The target is the acyl carrier protein of Pseudoramibacter porci, a member of the family of small proteins that shuttle growing acyl chains between enzymes. The site was mostly helical: a hydrophobic strip of F33, I36, A37, V39 and A40, bordered by N12 and the acidic E11, D31, D41, E43 and D44.

Target sequence: MEEKIIEMLKENDDSIDYASETHLIDDGLLDSFGVIALVADLEDAFDVEIGTADLIPAHFNSVKAIAELIQKRL

Starting antibody Fv: VH: QVQLVQSGAEVKKPGSSVKVSCKASGGSFKHYQVSWVRQAPGQGLEWMGGIIPRFDKKNYAQKFQGRVTITADESTSTAYMELSSLRSEDTAVYYCARIPIHMLYPSKKNREGDAIWGQGTTVTVSS VL: QSALTQPASVSASPGQSITISCTGTSSDVGYGDAVSWYQQHPGKAPKLLIFDVSKRPSGVSHRFSGSKSGNTASLTISGLQAEDEADYYCASVDESYKQVFGTGTKVTVL

The predicted pose of the binder on its target:
Amino acid sequence: MEEKIIEMLKENDDSIDYASETHLIDDGLLDSFGVIALVADLEDAFDVEIGTADLIPAHFNSVKAIAELIQKRL
Amino acid sequence: QVQLVQSGAEVKKPGSSVKVSCKASGGSFKHYQVSWVRQAPGQGLEWMGGIIPRFDKKNYAQKFQGRVTITADESTSTAYMELSSLRSEDTAVYYCARIPIHMLYPSKKNREGDAIWGQGTTVTVSS
Amino acid sequence: QSALTQPASVSASPGQSITISCTGTSSDVGYGDAVSWYQQHPGKAPKLLIFDVSKRPSGVSHRFSGSKSGNTASLTISGLQAEDEADYYCASVDESYKQVFGTGTKVTVL
């Protein structure tokens, strides 16, 4: 799961070490439109529904946090 | 196959408003932007704004800020564009188009691309 | 944002190749790869020919190709045919995720 999330993030910007990042939103490495685009990809790839209430930095600041959110929606 | 079906032609007086609808038939707006683009007689395409209905994310061209309101109803797969304070210069064909979110992003995605356009709605503003 | 600059018209004979330029700024065409090309026949809605600078959607002829250098995108139509006579628009997306269209180019097949 985490490897696939990293692949999706690298389609946007291949220069970032996503496995080690913990402040993707807070450091501006992923903007609000980037989150929307990523959520669309995640919903298609994992067959989950991610609600607008889930679009908070705590869920998207790291690959681990994104993976935990997806697992809760499976 | 998905089609975008727009509401019918309208004749309006200066100072009034027009609201055009755009319904997705055979599909939805999930993971798409709906853009509104107009074309005055003999003129080019002009982007007015758009909405990503899934997230209620709106974006307007600066020229139309304050005159245009774009909305959507996900449950009916219908988007709307309302243009107020109409002038003769607003006489045009108004198109809606459904564009995948990934096509609006600055980096390339390994995805198929599409753009489906409605048939257009003629709005005539005359006194 | 101002419209992207295209030549007003281009003409050539059947079988020839033409190239249409689309010049924007570092904030749109030069910003990223969200560059598209549309074909519009008279009285019809536009049709997508090229997206992401150079990619063709399914069903679009390989005679259409796209490229970009700096702030200028280009559409090339090879093996020009009568049905290629239409208006052509480039489109880009700026840093604020607003779409911007080019001024349009009328292609005439002689």
């Amino acid at each position: 799961m985490e490897e696939k999330i990293i692949e999706m993030l690298k389609e946007n910007d291949d220069s970032i070490d996503y496995a080690s990042e913990t402040h993707l939103i807070d450091d501006g490495l992923l903007d609000s439109f980037g989150v929307i685009a990523l959520v669309a990809d995640l919903e298609d790839a994992f067959d989950v529904e991610i609600g607008t209430a889930d679009l908070i930095p705590a869920h998207f600041n790291s690959v681990k946090a994104i993976a935990e959110l997806i697992q809760k929606r499976l | 196959q998905v089609q975008l079906v727009q509401s019918g032609a309208e004749v309006k007086k200066p100072g009034s408003s027009v609201k055009v609808s755009c319904k997705a038939s055979g599909g939805s707006f999930k993971h798409y932007q709906v853009s509104w683009v107009r074309q005055a007689p003999g003129q080019g395409l002009e982007w007015m704004g758009g909405i990503i209905p899934r997230f209620d994310k709106k974006n307007y061209a600066q020229k139309f800020q304050g005159r245009v309101t774009i909305t959507a109803d996900e449950s009916t797969s219908t988007a709307y564009m309302e243009l107020s304070s109409l002038r003769s210069e607003d006489t045009a064909v108004y198109y809606c188009a459904r564009i995948p979110i990934h096509m609006l992003y600055p980096s390339k995605k390994n995805r198929e691309g599409d753009a489906i356009w409605g048939q257009g709605t003629t709005v005539t503003v005359s006194s | 944002q101002s419209a992207l600059t295209q030549p007003a018209s281009v003409s050539a004979s059947p079988g020839q190749s033409i190239t249409i330029s689309c010049t924007g700024t570092s904030s749109d065409v030069g910003y990223g790869d969200a560059v598209s090309w549309y074909q519009q026949h008279p009285g019809k809605a536009p049709k997508l020919l090229i997206f992401d600078v150079s990619k063709r959607p399914s069903g679009v002829s390989h005679r259409f190709s796209g490229s970009k250098s700096g702030n200028t995108a280009s559409l090339t139509i090879s093996g020009l045919q009568a049905e290629d006579e239409a208006d052509y628009y480039c489109a880009s997306v700026d840093e604020s995720y607003k779409q911007v269209f080019g001024t349009g180019t009328k292609v005439t097949v002689l």

All structures and outcomes here come from computation, and no affinity was measured. Numbering runs sequentially along each chain. Antibody residues are marked VH or VL, and unmarked residues belong to the target.

In the starting model, VH I52, VH I101, VH L104, VH Y105 and VL Y97 surrounded F33, while VH F55 lay against I36, V39 and L55. VH H31, VH R54, VH K109 and VH R111 engaged the acidic border. Each round mutated the template, meaning the best design so far, and was compared with it.

Round 1, VH F55I+L104S, was predicted to impair binding severely. No reliable pose emerged, so the new contacts are unknown. Trading an aromatic ring for isoleucine and leucine for a small polar serine plausibly left both I36 and F33 less well covered.

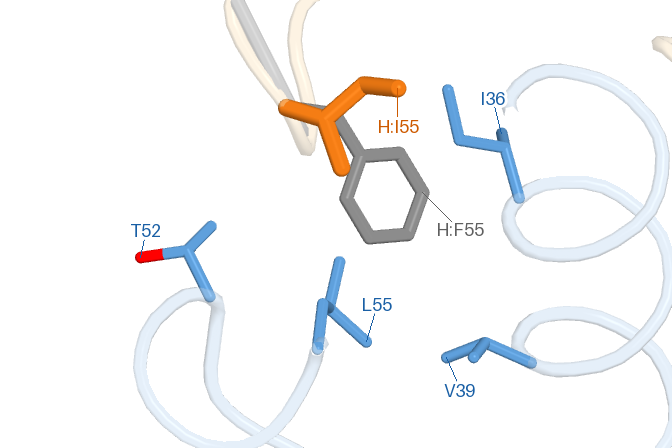
VH F55I laid onto the template's pose near I36, V39, T52 and L55, with the old side chain gray, the new one orange and target residues blue. Only one of the repeated predictions is pictured each time, with dashes for its possible hydrogen bonds; only those that persist from model to model count as bonds in the text.

Round 2, VH R54H+Y105H, greatly outperformed the template in silico and replaced it. In CDR-H2, VH H54 hydrogen-bonded to E43, where arginine had formed a salt bridge and reached the I50 backbone. In CDR-H3, VH H105 left G34 but stayed against N12 and F33, adding a hydrogen bond to N12. Compact histidines may suit these polar edges, though the contacts hardly explain so large a gain, and neither mutation can take sole credit.

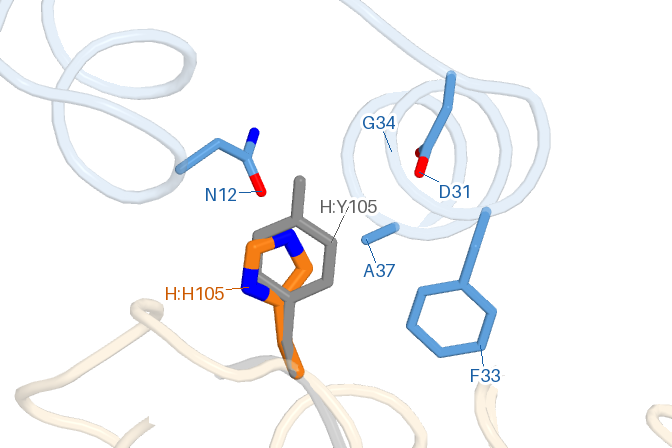
VH Y105H with N12, D31, F33, G34 and A37.

With VH F55W+S107G+R111P in round 3, predicted affinity decreased. Tryptophan kept the phenylalanine's contacts and extended to G51 and T52. However, glycine gave up the hydrogen bond to the N12 backbone, and proline lost the salt bridges to E11 and D41. The extra packing apparently could not repay these polar losses.

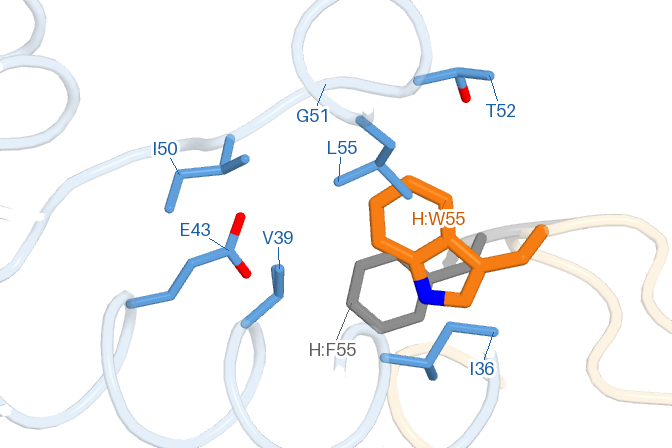
VH F55W with I36, V39, G51, T52 and L55.

Round 4, VH L104E+S107L+R111S, was computed to be highly unfavorable, and the complex could not be modelled with confidence. Putting a carboxylate where leucine had met F33, while removing an arginine paired with E11 and D41, probably suited this acidic surface poorly.

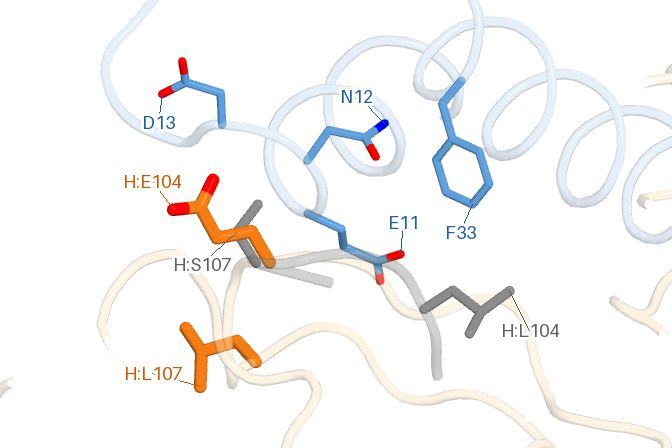
VH S107L+L104E overlaid on the template's pose beside E11, N12, D13 and F33.

In round 5, VH H54N+I101Y had a strongly negative predicted effect. The binding mode became uncertain. VH I101 had nestled against F33, I36 and A37, where tyrosine may be too bulky, and asparagine may not have reproduced the histidine's bond to E43.

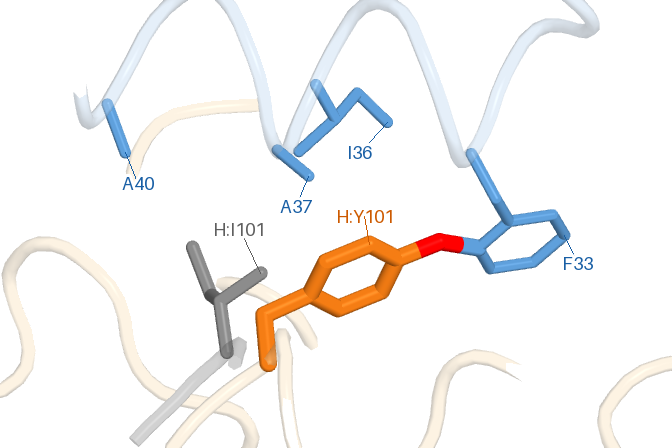
VH I101Y with F33, I36, A37 and A40.

Round 6 combined VH P100D+H105Y with VL Y97R and underperformed in silico. VH position 100 made no stable contact before or after. VH Y105 touched F33 and A37 but not N12, and VL R97, despite its charge, lost the tyrosine's hydrogen bond to D31. VH I101 and VH L104 also came away from F33, suggesting a looser enclosure of that ring.

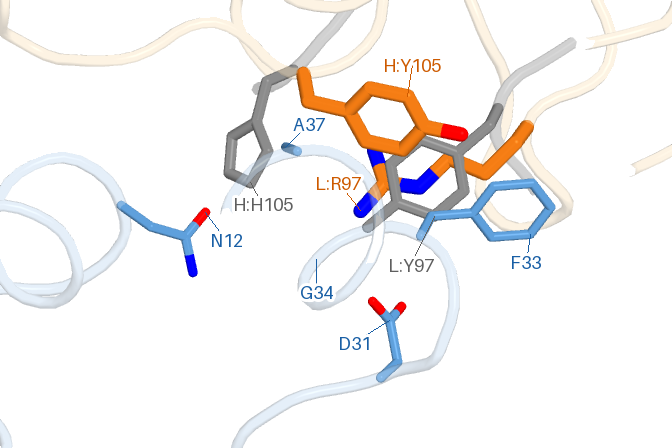
VH H105Y and VL Y97R with N12, D31, F33, G34 and A37.

Predicted affinity fell steeply in round 7, with VH H31R+F55K+L104F. There was no dependable pose to inspect. Lysine seems a poor partner for the nonpolar I36, V39 and L55, and arginine may not fit where VH H31 had rested on A40 and bonded to E43 and D44.

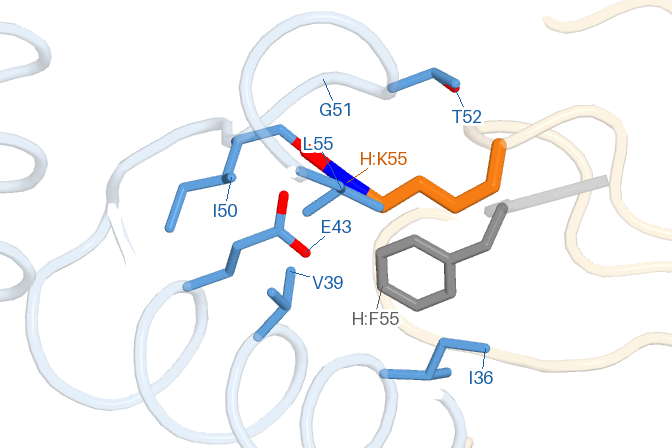
VH F55K with I36, V39, E43 and L55.

For round 8, VH H31A+L104N+R111N, the predicted effect was heavily negative. The model again failed to settle on a pose. Alanine cannot make the histidine's hydrogen bonds, and the asparagines offer neither a nonpolar surface for F33 nor a charge for E11 and D41, so the losses may have compounded.

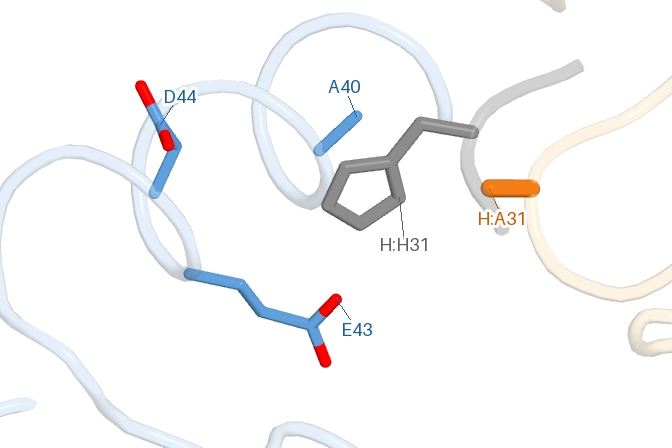
VH H31A with A40, E43 and D44.

VH H105Y+K108N, in round 9, was computed to be unfavorable. Tyrosine retained the histidine's contacts, including the bond to N12, and added G34 and A37. VH position 108 only grazed E11, whether lysine or asparagine. The contacts do not account for the decline, although losing positive charge near an acidic surface might.

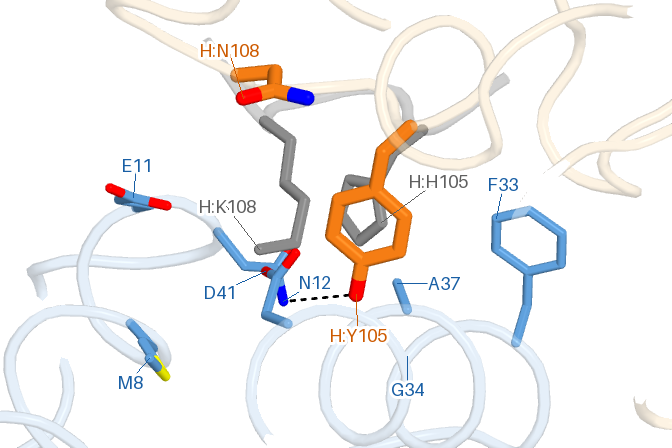
VH H105Y+K108N with E11, N12, F33, G34 and A37.

Round 10, VH H31R+L104F+S107V, underperformed by a wide margin in silico. As in round 7, which shared the first two mutations, no trustworthy pose resulted. The larger side chains may have crowded A40 and F33, and valine lacks the hydroxyl of the serine that had bonded to the N12 backbone.

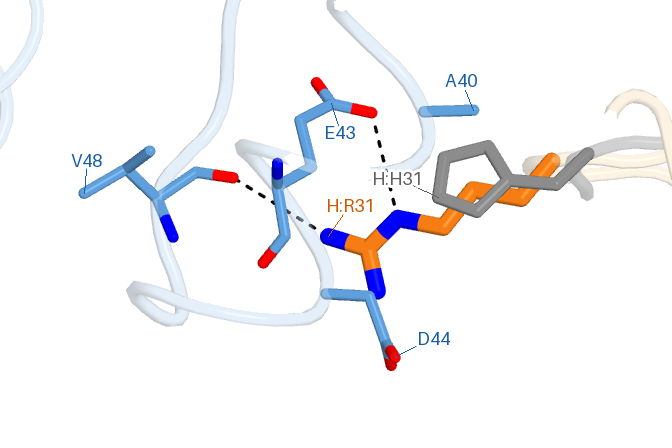
VH H31R with A40, E43, D44 and V48.

Round 11 paired VH F55L with VL Y97F, and predicted affinity decreased sharply. Leucine held I36 and L55 and touched T52, but no longer reached V39. VL F97 stayed on F33 yet, lacking the hydroxyl, lost D31. Both changes look conservative, but each removed a specific contact that may have mattered.

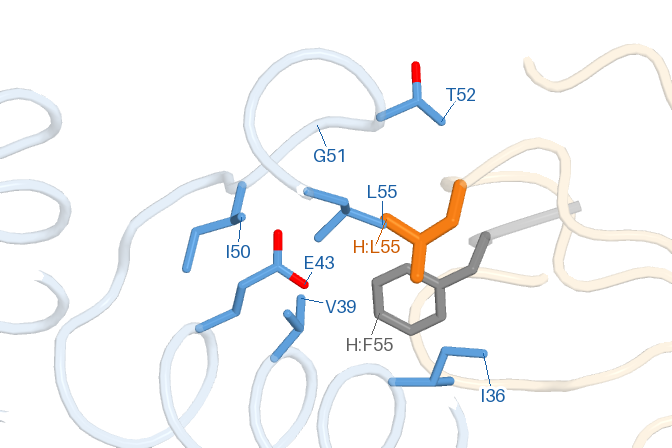
VH F55L with I36, V39, T52 and L55.

In round 12, VH F55M+S107D was predicted to impair binding greatly. Methionine also fell short of V39, and aspartate swapped the bond to N12 for a position near D41, where repulsion is likely. VH R111 lost its salt bridge to E11, and a new one between VH K108 and D14 evidently did not compensate.

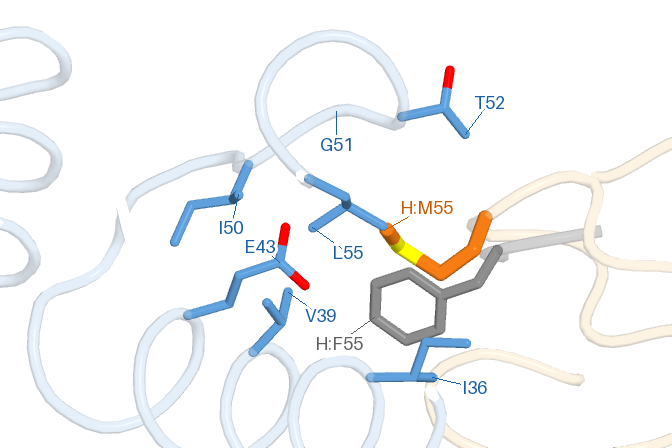
VH F55M with I36, V39 and L55.

The predicted effect of round 13, VH K57Y+L104I+H105Y, was positive, and this variant became the template. VH Y57 covered both F33 and I36, where lysine had met only I36. VH I104 stayed on F33, and VH Y105 traded the hydrogen bond to N12 for added packing on G34 and A37. VH I52 also regained F33. Fuller burial of the hydrophobic strip probably outweighed the polar losses, which included the link from VH R111 to E11. Since VH H105Y also featured in rounds 6 and 9, it cannot be assumed to help alone.

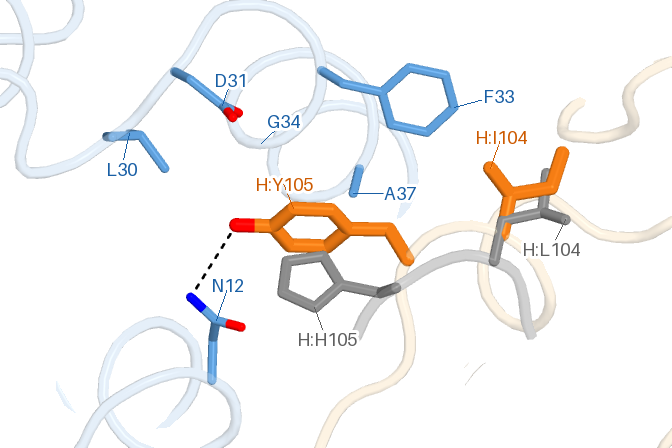
VH H105Y+L104I with N12, D31, F33, G34 and A37.

Round 14, VH K30L+I52V, was computed to be very unfavorable. VH K30 had formed a salt bridge with E49 in the new template, whereas leucine merely brushed E43. Valine, one carbon shorter than isoleucine, no longer reached F33. Either loss could have contributed.

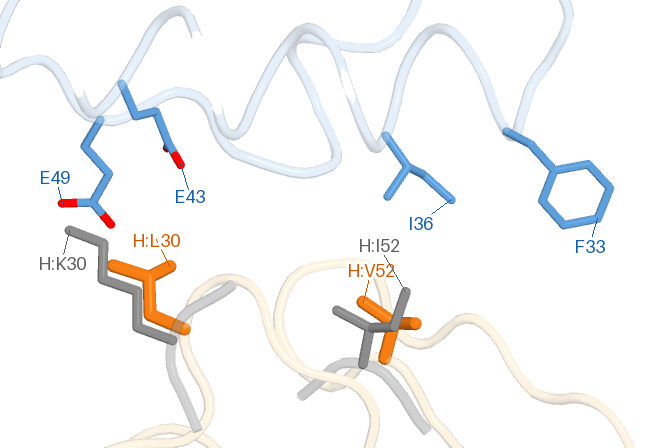
VH I52V+K30L with F33, I36, E43 and E49.

With VH H31S and VL Y97I in round 15, predicted affinity dropped substantially. The pose could not be resolved. Serine is probably too short to span E43 and D44, and isoleucine cannot hydrogen-bond to D31, so polar anchors on both sides of the site were likely lost.

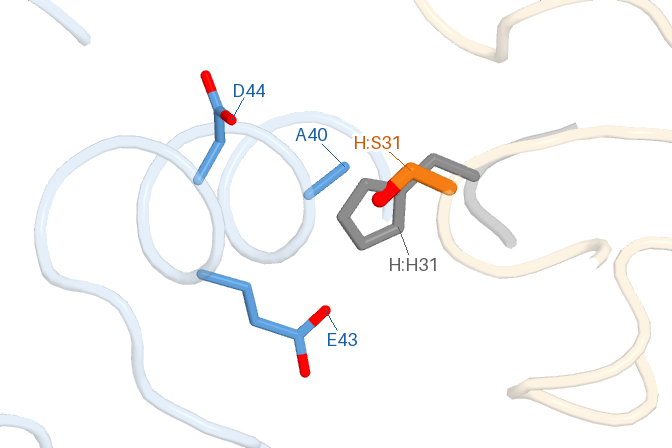
VH H31S with A40, E43 and D44.

The best design was therefore that of round 13, which carried VH R54H+K57Y+L104I, with VH position 105 back at its original tyrosine. It far outperformed the starting Fv in silico, and its interface was modelled with confidence.

Final sequence: VH: QVQLVQSGAEVKKPGSSVKVSCKASGGSFKHYQVSWVRQAPGQGLEWMGGIIPHFDYKNYAQKFQGRVTITADESTSTAYMELSSLRSEDTAVYYCARIPIHMIYPSKKNREGDAIWGQGTTVTVSS VL: QSALTQPASVSASPGQSITISCTGTSSDVGYGDAVSWYQQHPGKAPKLLIFDVSKRPSGVSHRFSGSKSGNTASLTISGLQAEDEADYYCASVDESYKQVFGTGTKVTVL

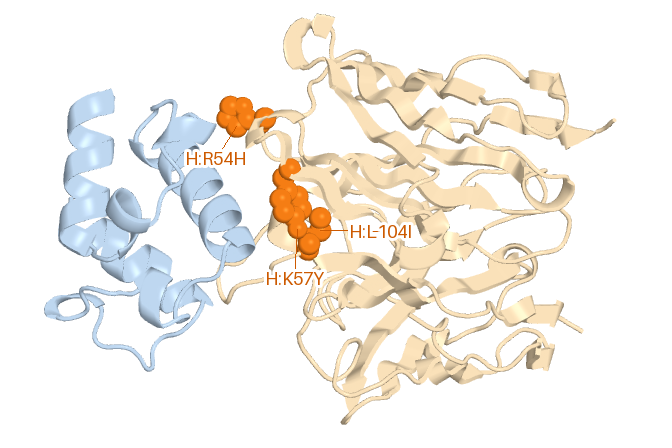
The final complex, with the target pale blue, the binder pale orange and side chains that differ from the start as orange spheres.

No mutation was tested alone, so the preferences of this target are inferred. The predictions favor close nonpolar packing around F33 and I36: isoleucine at VH 52 and VH 101, isoleucine or leucine at VH 104, and tyrosine at VH 57. Both tyrosine and histidine were workable at VH 105. Phenylalanine was preferred at VH 55, reaching V39 where leucine and methionine did not.

Along the acidic border, the predictions favor histidine at VH 31 for E43 and D44, histidine at VH 54 for E43, and tyrosine at VL 97, whose hydroxyl met D31 while its ring lay on F33. They also favor keeping serine at VH 107 and positive charges at VH 30, VH 108 and VH 111, opposite E49, D14 and D41 respectively. They argue against adding acidic residues to CDR-H3, removing those positive charges, or placing polar or bulky side chains at VH 101 and VH 104.